Engineer: The target is a DUF2188 domain-containing protein from Ureaplasma, possibly just one domain of it: MATVAKKSTTKTQSTEKAAPKPTYYLSPYGDKGWKIMKRGGVRVTKVFKTKKEALEYSKTLCKNQEAVIFIQRKDGSFQDVKNYRDE

The starting design is a 90-residue minibinder: MSEFIKYLKEMLKKIPSMSDKEARDYLKKAIPILEKMVADKDNKQIKSFLKAAKRMLNGKSSSLKGSSKNTYIYMIEALYDLAMAAKEQQ

A model of the two together, with the target as the first chain:
């Protein structure tokens, strides 16, 4: 007796053309540090002592991954966005 | 918050068919509407994001000078994530 194959009805609804490319946040870390963290991620990608170092690293990171990065000020407010995805 | 999120979804639906200039003009008008929808005691990070977006769109931000409409889409997607996170915390 053959068992009836069960069917899966799970279906992806996302558009097939919309490949997800990462988005990052450049945020304060501690009193004087900075972190880069992927949107929706749970771990910090990298920590830096200065914003300049973080920005330099973010440029290479985001260009290589065609990413967007949102940049925050020391007080956590949003300052800027850099789009390397479409550049 | 539900109306706010619904409005963001409609923006994401409409913007792709616009030109870059149309999208920028649309977003400049939409931001004040979004600011009004934010509940008074609610989310200062959302309010900060909207204020920054308004400043960048109305000022001469080098980050947005000559930007494609895709940058505006990414900003709205980020705002959507902030709104979803705020909904979960309340």
């Amino acid at each position: 007796m053959a068992t009836v194959a069960k069917k899966s009805t799970t279906k992806t609804q996302s558009t097939e053309k919309a490949a997800p490319k990462p988005t990052y946040y450049l945020s304060p870390y501690g009193d004087k540090g900075w972190k880069i963290m992927k949107r929706g991620g749970v771990r910090v990608t990298k920590v830096f002592k200065t914003k300049k170092e973080a920005l330099e690293y973010s440029k290479t990171l985001c260009k290589n991954q065609e990413a967007v990065i949102f940049i925050q000020r020391k007080d956590g407010s949003f300052q800027d966005v850099k789009n390397y995805r479409d550049e | 918050m539900s109306e706010f999120i619904k409005y963001l979804k409609e923006m994401l639906k409409k913007i792709p068919s616009m030109s870059d200039k149309e999208a920028r003009d649309y977003l400049k008008k939409a931001i004040p509407i979004l600011e009004k929808m934010v509940a008074d005691k609610d989310n200062k990070q959302i309010k900060s994001f909207l204020k920054a977006a308004k400043r960048m769109l109305n000022g001469k931000s080098s980050s947005l000078k000559g930007s494609s409409k895709n940058t505006y889409i990414y900003m709205i997607e980020a705002l959507y994530d902030l709104a979803m996170a705020a909904k979960e915390q309340q």

Where do they meet?

Analyst: Binder helix 3 lies against target F70, F78 and D80. Helix 4 covers target V68, F70, V81 and N83 on the strands and reaches R39, R85 and D86 in loops. All structures and binding outcomes here are computed, not measured.

Engineer: Does E to F at position 77 hold the target more firmly than the starting baseline?

Analyst: No, far less firmly in the prediction. Binder E77 only grazes target R39, and the variant has no reliable pose. An acid may suit that positive neighbor better than a ring does.

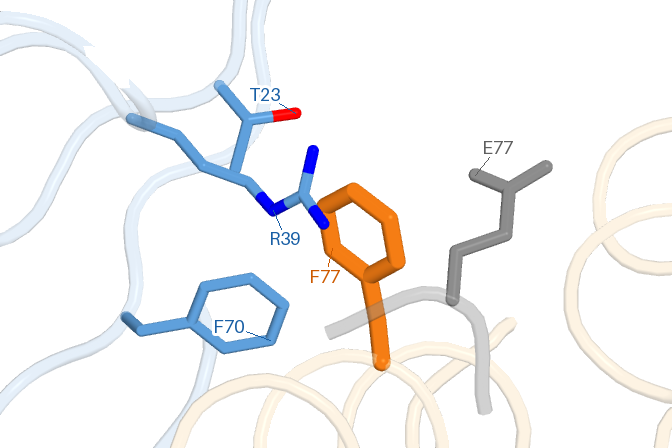
E to F at position 77 near target R39 and F70, with the old side chain gray, the new one orange and target residues blue. Each close-up shows one of several predicted models, with close polar atoms joined by dashes; only those that persist from model to model count as bonds in the text.

Engineer: Could L to Y at position 64 boost binding?

Analyst: No, predicted binding stays about level. In this binder loop, leucine brushes target V81, while tyrosine rests on K82. Binder D81 also stops packing on target R39, so the changes may cancel.

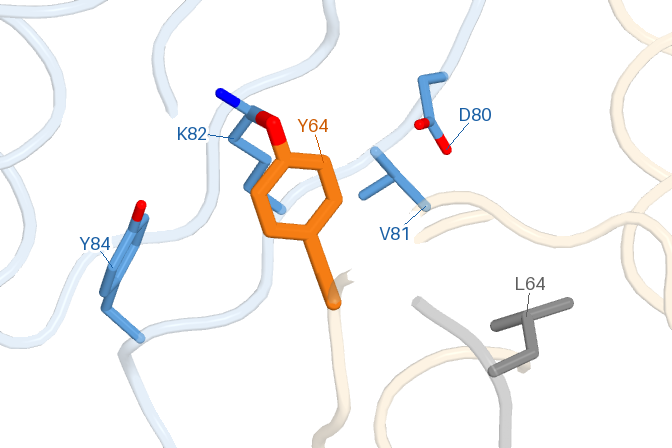
L to Y at position 64 near target V81 and K82, with the old binder overlaid on the new pose.

Engineer: Before I order N to Y at position 70, does it hurt binding?

Analyst: Yes, predicted binding suffers badly. Binder N70 packs and hydrogen-bonds with target D86, and tyrosine leaves no dependable pose. The ring probably cannot reproduce that short polar contact.

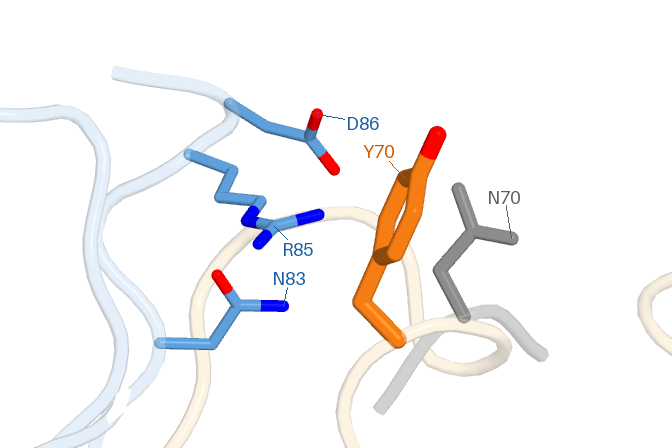
N to Y at position 70 near target N83, R85 and D86.

Engineer: Do A to D at position 52, A to N at 78 and L to I at 82 together leave binding unchanged?

Analyst: No, computed binding drops sharply, with no trustworthy pose. Binder A52 and A78 pack on target F78 and F70 respectively, and L82 skims F78. A charge beside a ring could be costly, but no single mutation can be blamed.

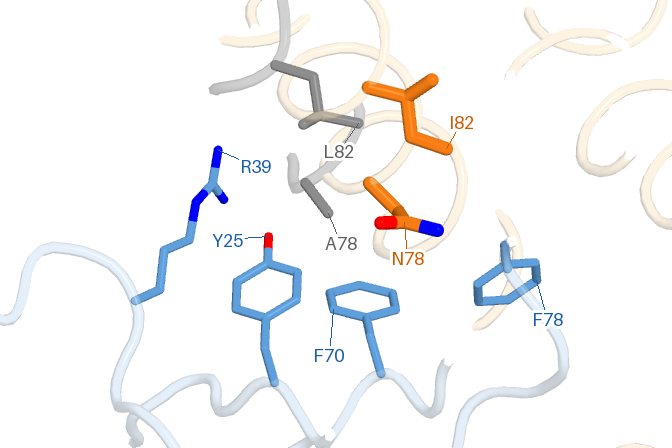
A to N at position 78 and L to I at 82 near target Y25, F70 and F78.

Engineer: Is R to Q at position 55 expected to enhance or reduce affinity?

Analyst: Neither. Binder R55 sits near the like-charged target R73. Glutamine removes that pairing without a lasting contact of its own, and binder M56 picks up target V81. The repulsion seems to cost little.

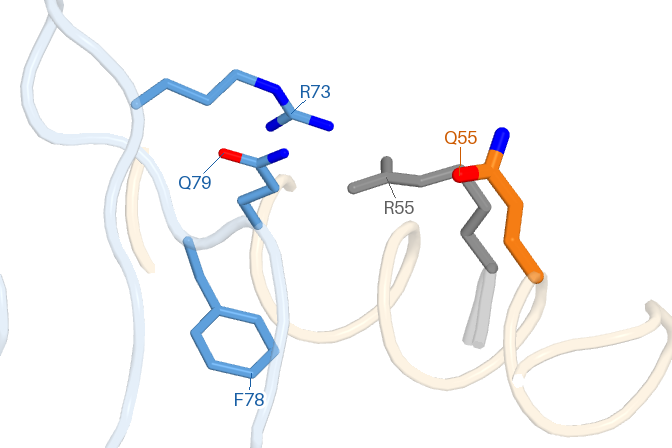
R to Q at position 55 near target R73, F78 and Q79.

Engineer: Does S to E at position 2 give a firmer hold than the baseline?

Analyst: No, the predicted hold is weaker and the pose uncertain. Binder S2, in helix 1, has no regular contact with the target, so contacts don't explain this.

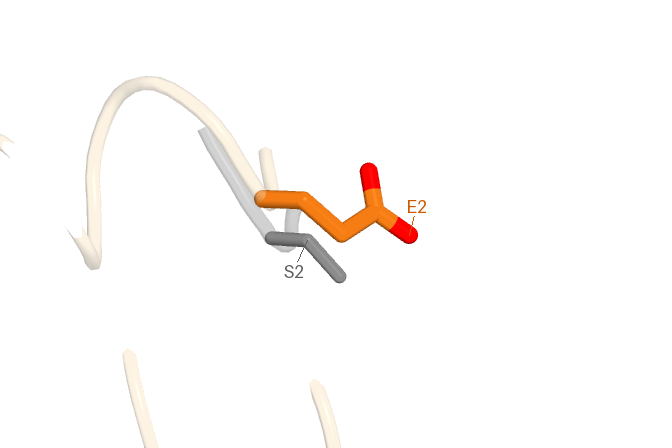
S to E at position 2, overlaid on the earlier pose, with no target residue close enough to draw.

Engineer: Could D to L at position 81 strengthen binding?

Analyst: No, it likely weakens it greatly. Binder D81 forms a salt bridge with target R39, and the variant has no credible pose. Leucine's lack of charge is the probable cause.

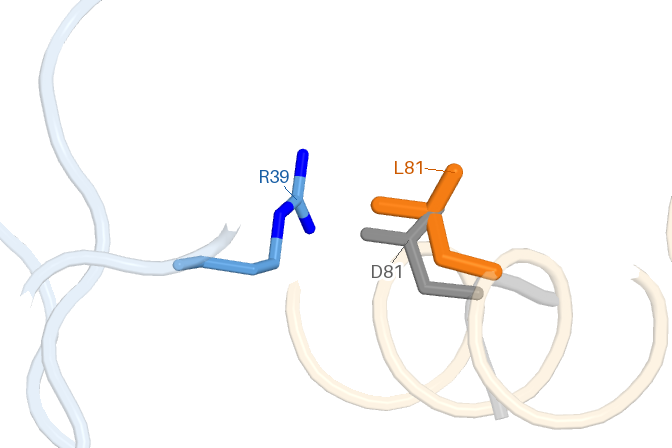
D to L at position 81 near target R39, overlaid on the earlier pose.

Engineer: Would L to V at position 64 hurt binding?

Analyst: No, it is predicted to be essentially neutral. The binder merely loses its faint touch on target V81. With tyrosine also tolerated, this position seems to contribute little.

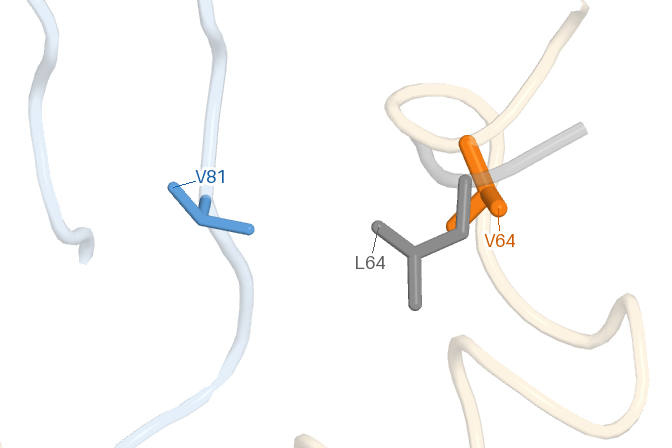
L to V at position 64 near target V81.

Engineer: Does F to M at position 49 leave binding unchanged?

Analyst: No, predicted binding goes up, making this the baseline. Both side chains pack on target F70 and F78, but a non-aromatic chain may fit those rings better. Binder K44 gains packing on target S77, and S48 on F78, while binder A52 and D81 lose theirs on F78 and R39.

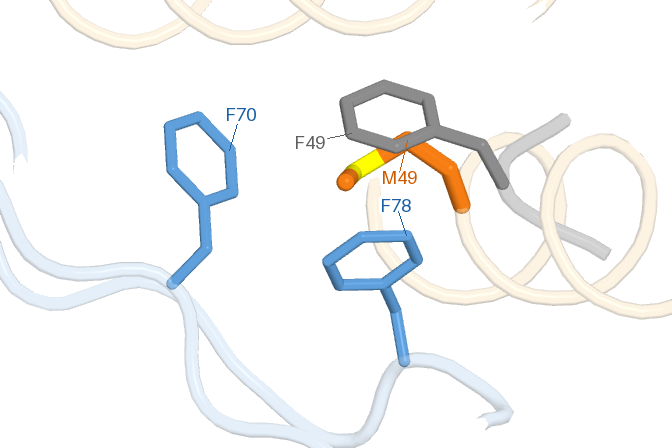
F to M at position 49 against target F70 and F78.

Engineer: Should M to L at position 49 raise or lower affinity?

Analyst: It is expected to raise it, and leucine is carried forward. The partners remain target F70 and F78, so the contacts don't show why. Leucine may fill the space with less flexibility to lose.

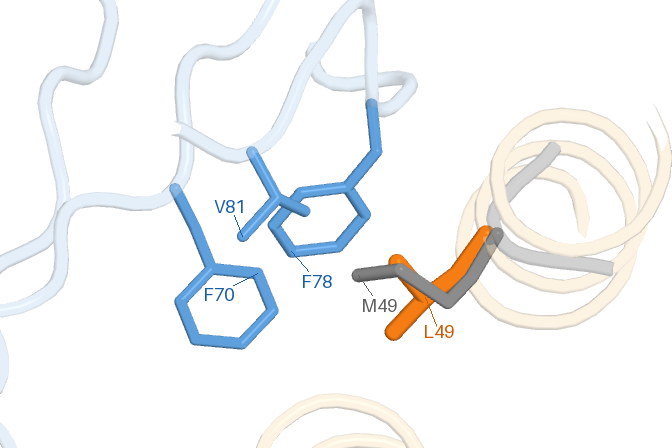
M to L at position 49 near target F70, F78 and V81.

Engineer: Is the target held more firmly with M to V at position 56?

Analyst: No, far less firmly in the model, with no reliable pose. Binder M56 has no persistent target contact in this baseline, so the cause is unclear. Valine's branching may unsettle helix 3.

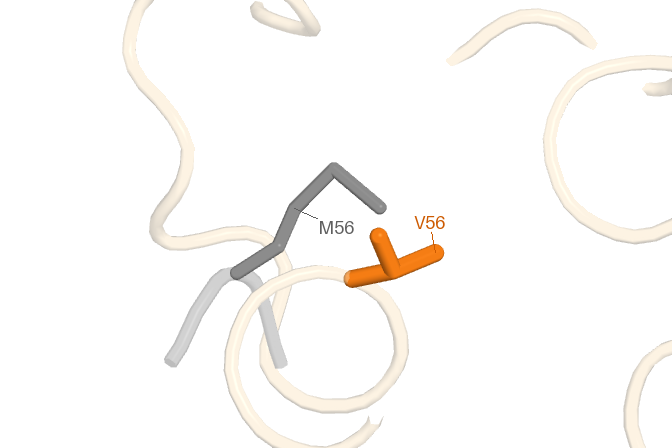
M to V at position 56, with no target residue close enough to draw.

Engineer: Could R to Y at position 55 improve binding?

Analyst: No, it likely reduces it greatly. Tyrosine keeps the hydrogen bond that binder R55 now makes to the backbone of target Q79, packs on Q79 and bonds to D80. But the pose shifts: binder D81 gains contacts with target Y25 and R39, while K44 and Q45 lose target S77, G76 and F78. Since glutamine is tolerated on the starting design, the ring's bulk may be responsible.

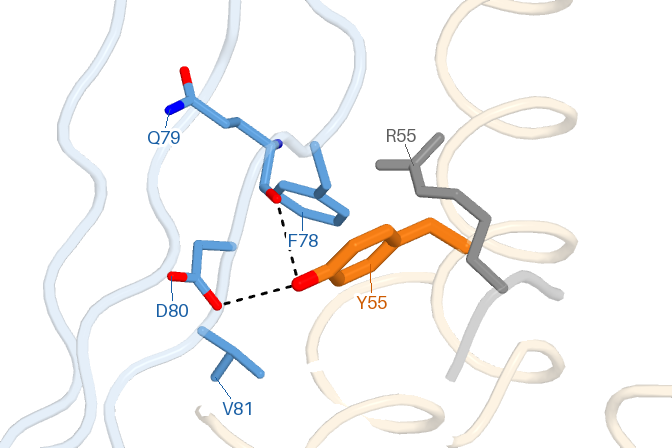
R to Y at position 55 near target Q79 and D80, with the old binder overlaid on the new pose.

Engineer: Before I order R to K at position 24, N to S at 70 and A to N at 78 together, do they hurt binding?

Analyst: Yes, severely, by prediction. Binder position 24 makes no steady contact either way. Binder N78 keeps target F70 and adds a hydrogen bond to Y25, and S61 bonds to target D80. However, binder S70 and Y74 both lack the earlier bonds to target D86. That loss is a plausible cause, though the variant doesn't isolate it.

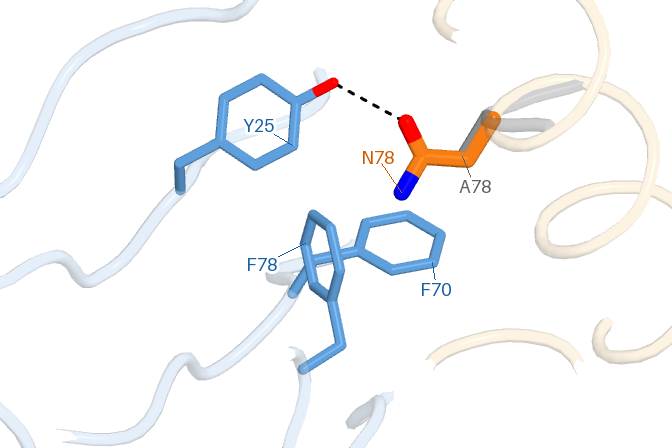
A to N at position 78 near target Y25 and F70, with the old binder overlaid on the new pose.

Engineer: Does binding stay the same with L to M at position 49, A to V at 52 and A to N at 78?

Analyst: No, computed binding rises sharply, and all three enter the baseline. Binder M49 keeps target F70 and F78. V52 packs on target Q79 and D80, where alanine only grazes Q79, and N78 again bonds to target Y25. Binder S67 also gains target N83 and D86, and T71 gains V81. The credit belongs to the set, since N78 also appears in much weaker variants.

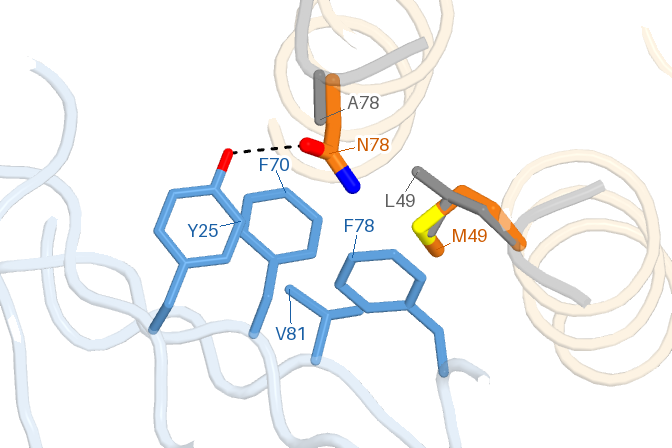
L to M at position 49 and A to N at 78 near target Y25, F70 and F78.

Engineer: Is Y to D at position 74 expected to enhance or reduce affinity?

Analyst: To reduce it greatly. Binder Y74 spans target V68, N83, R85 and D86, hydrogen-bonding to D86, whereas aspartate reaches only V68. Binder S67 and N70 lose D86 too, and a new salt bridge from E77 to target R39 fails to compensate. The ring probably anchors this patch.

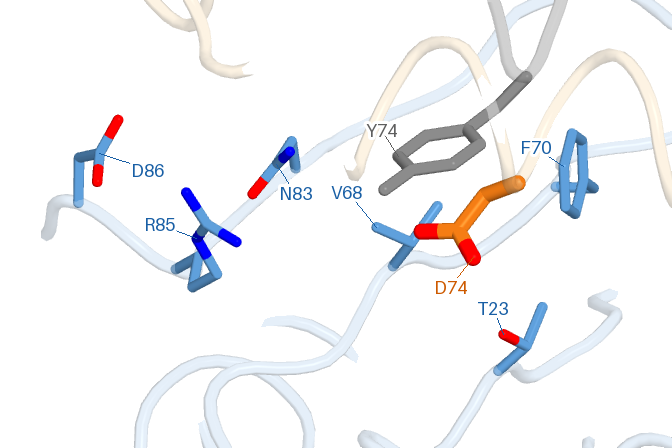
Y to D at position 74 near target V68, N83, R85 and D86.

Engineer: Does V to N at position 52 tighten the hold on the target?

Analyst: No, the predicted hold is far looser. Asparagine packs on target F78 and Q79 instead of Q79 and D80. Binder N78 gains a bond to target R39, but R55 loses its bond to Q79, and S67 loses N83 and D86. A compact nonpolar side chain seems to seat helix 3 better.

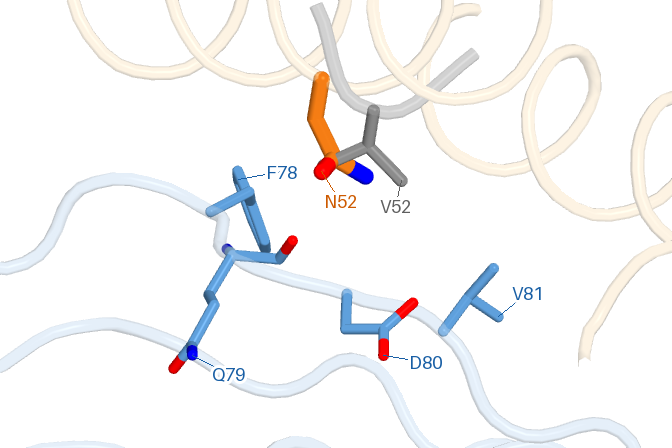
V to N at position 52 near target F78, Q79 and D80.

Engineer: Could S to M at position 48 boost binding?

Analyst: No, it likely cuts it sharply, leaving no dependable pose. Binder S48 packs on target S77 and F78 and bonds to the F78 backbone. Methionine lacks the hydroxyl and may crowd that loop.

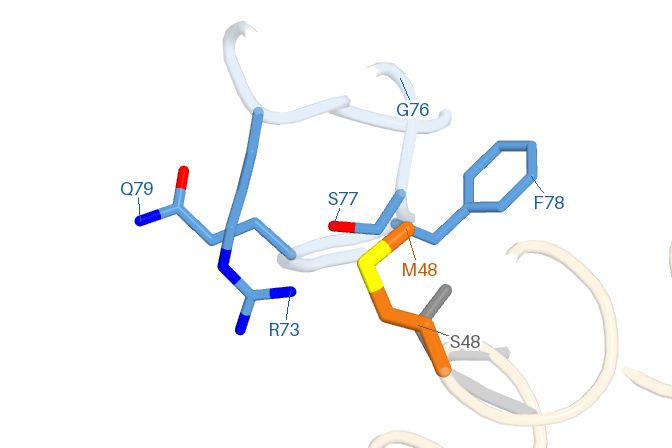
S to M at position 48 near target S77 and F78, overlaid on the earlier pose.

Engineer: Which design comes out best overall?

Analyst: The one with M49, V52 and N78, which has a confident modelled interface and is predicted to bind far better than the start: MSEFIKYLKEMLKKIPSMSDKEARDYLKKAIPILEKMVADKDNKQIKSMLKVAKRMLNGKSSSLKGSSKNTYIYMIENLYDLAMAAKEQQ

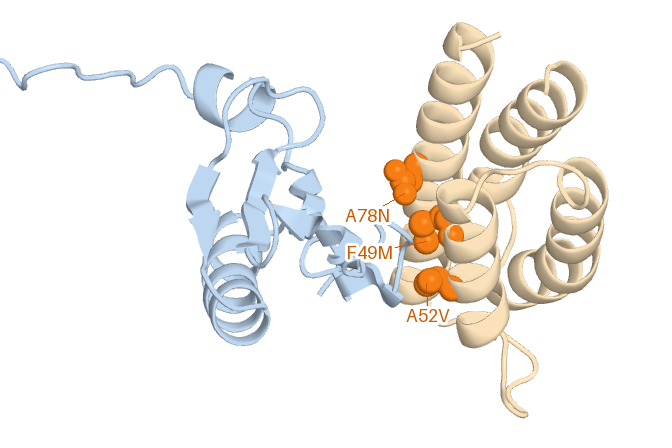
The final complex, with the target pale blue, the binder pale orange and side chains that differ from the start as orange spheres.

Engineer: So what does this target want from a binder?

Analyst: On binder helix 3, the predictions favor a small hydrogen-bonding serine at 48 for the target F78 backbone, methionine or leucine at 49 against F70 and F78, and valine at 52 over Q79 and D80. On helix 4, they favor N70 and Y74 for target D86 and its neighbors, and an acid at 81 for R39. N78 reaches target Y25, but is supported only together with M49 and V52.

They disfavor aromatic rings at binder positions 55, 70 and 77, a long side chain at 48, a polar one at 52 and aspartate at 74. Position 64 looks tolerant, but the results at 2 and 56 suggest that residues without target contacts are not automatically safe to change.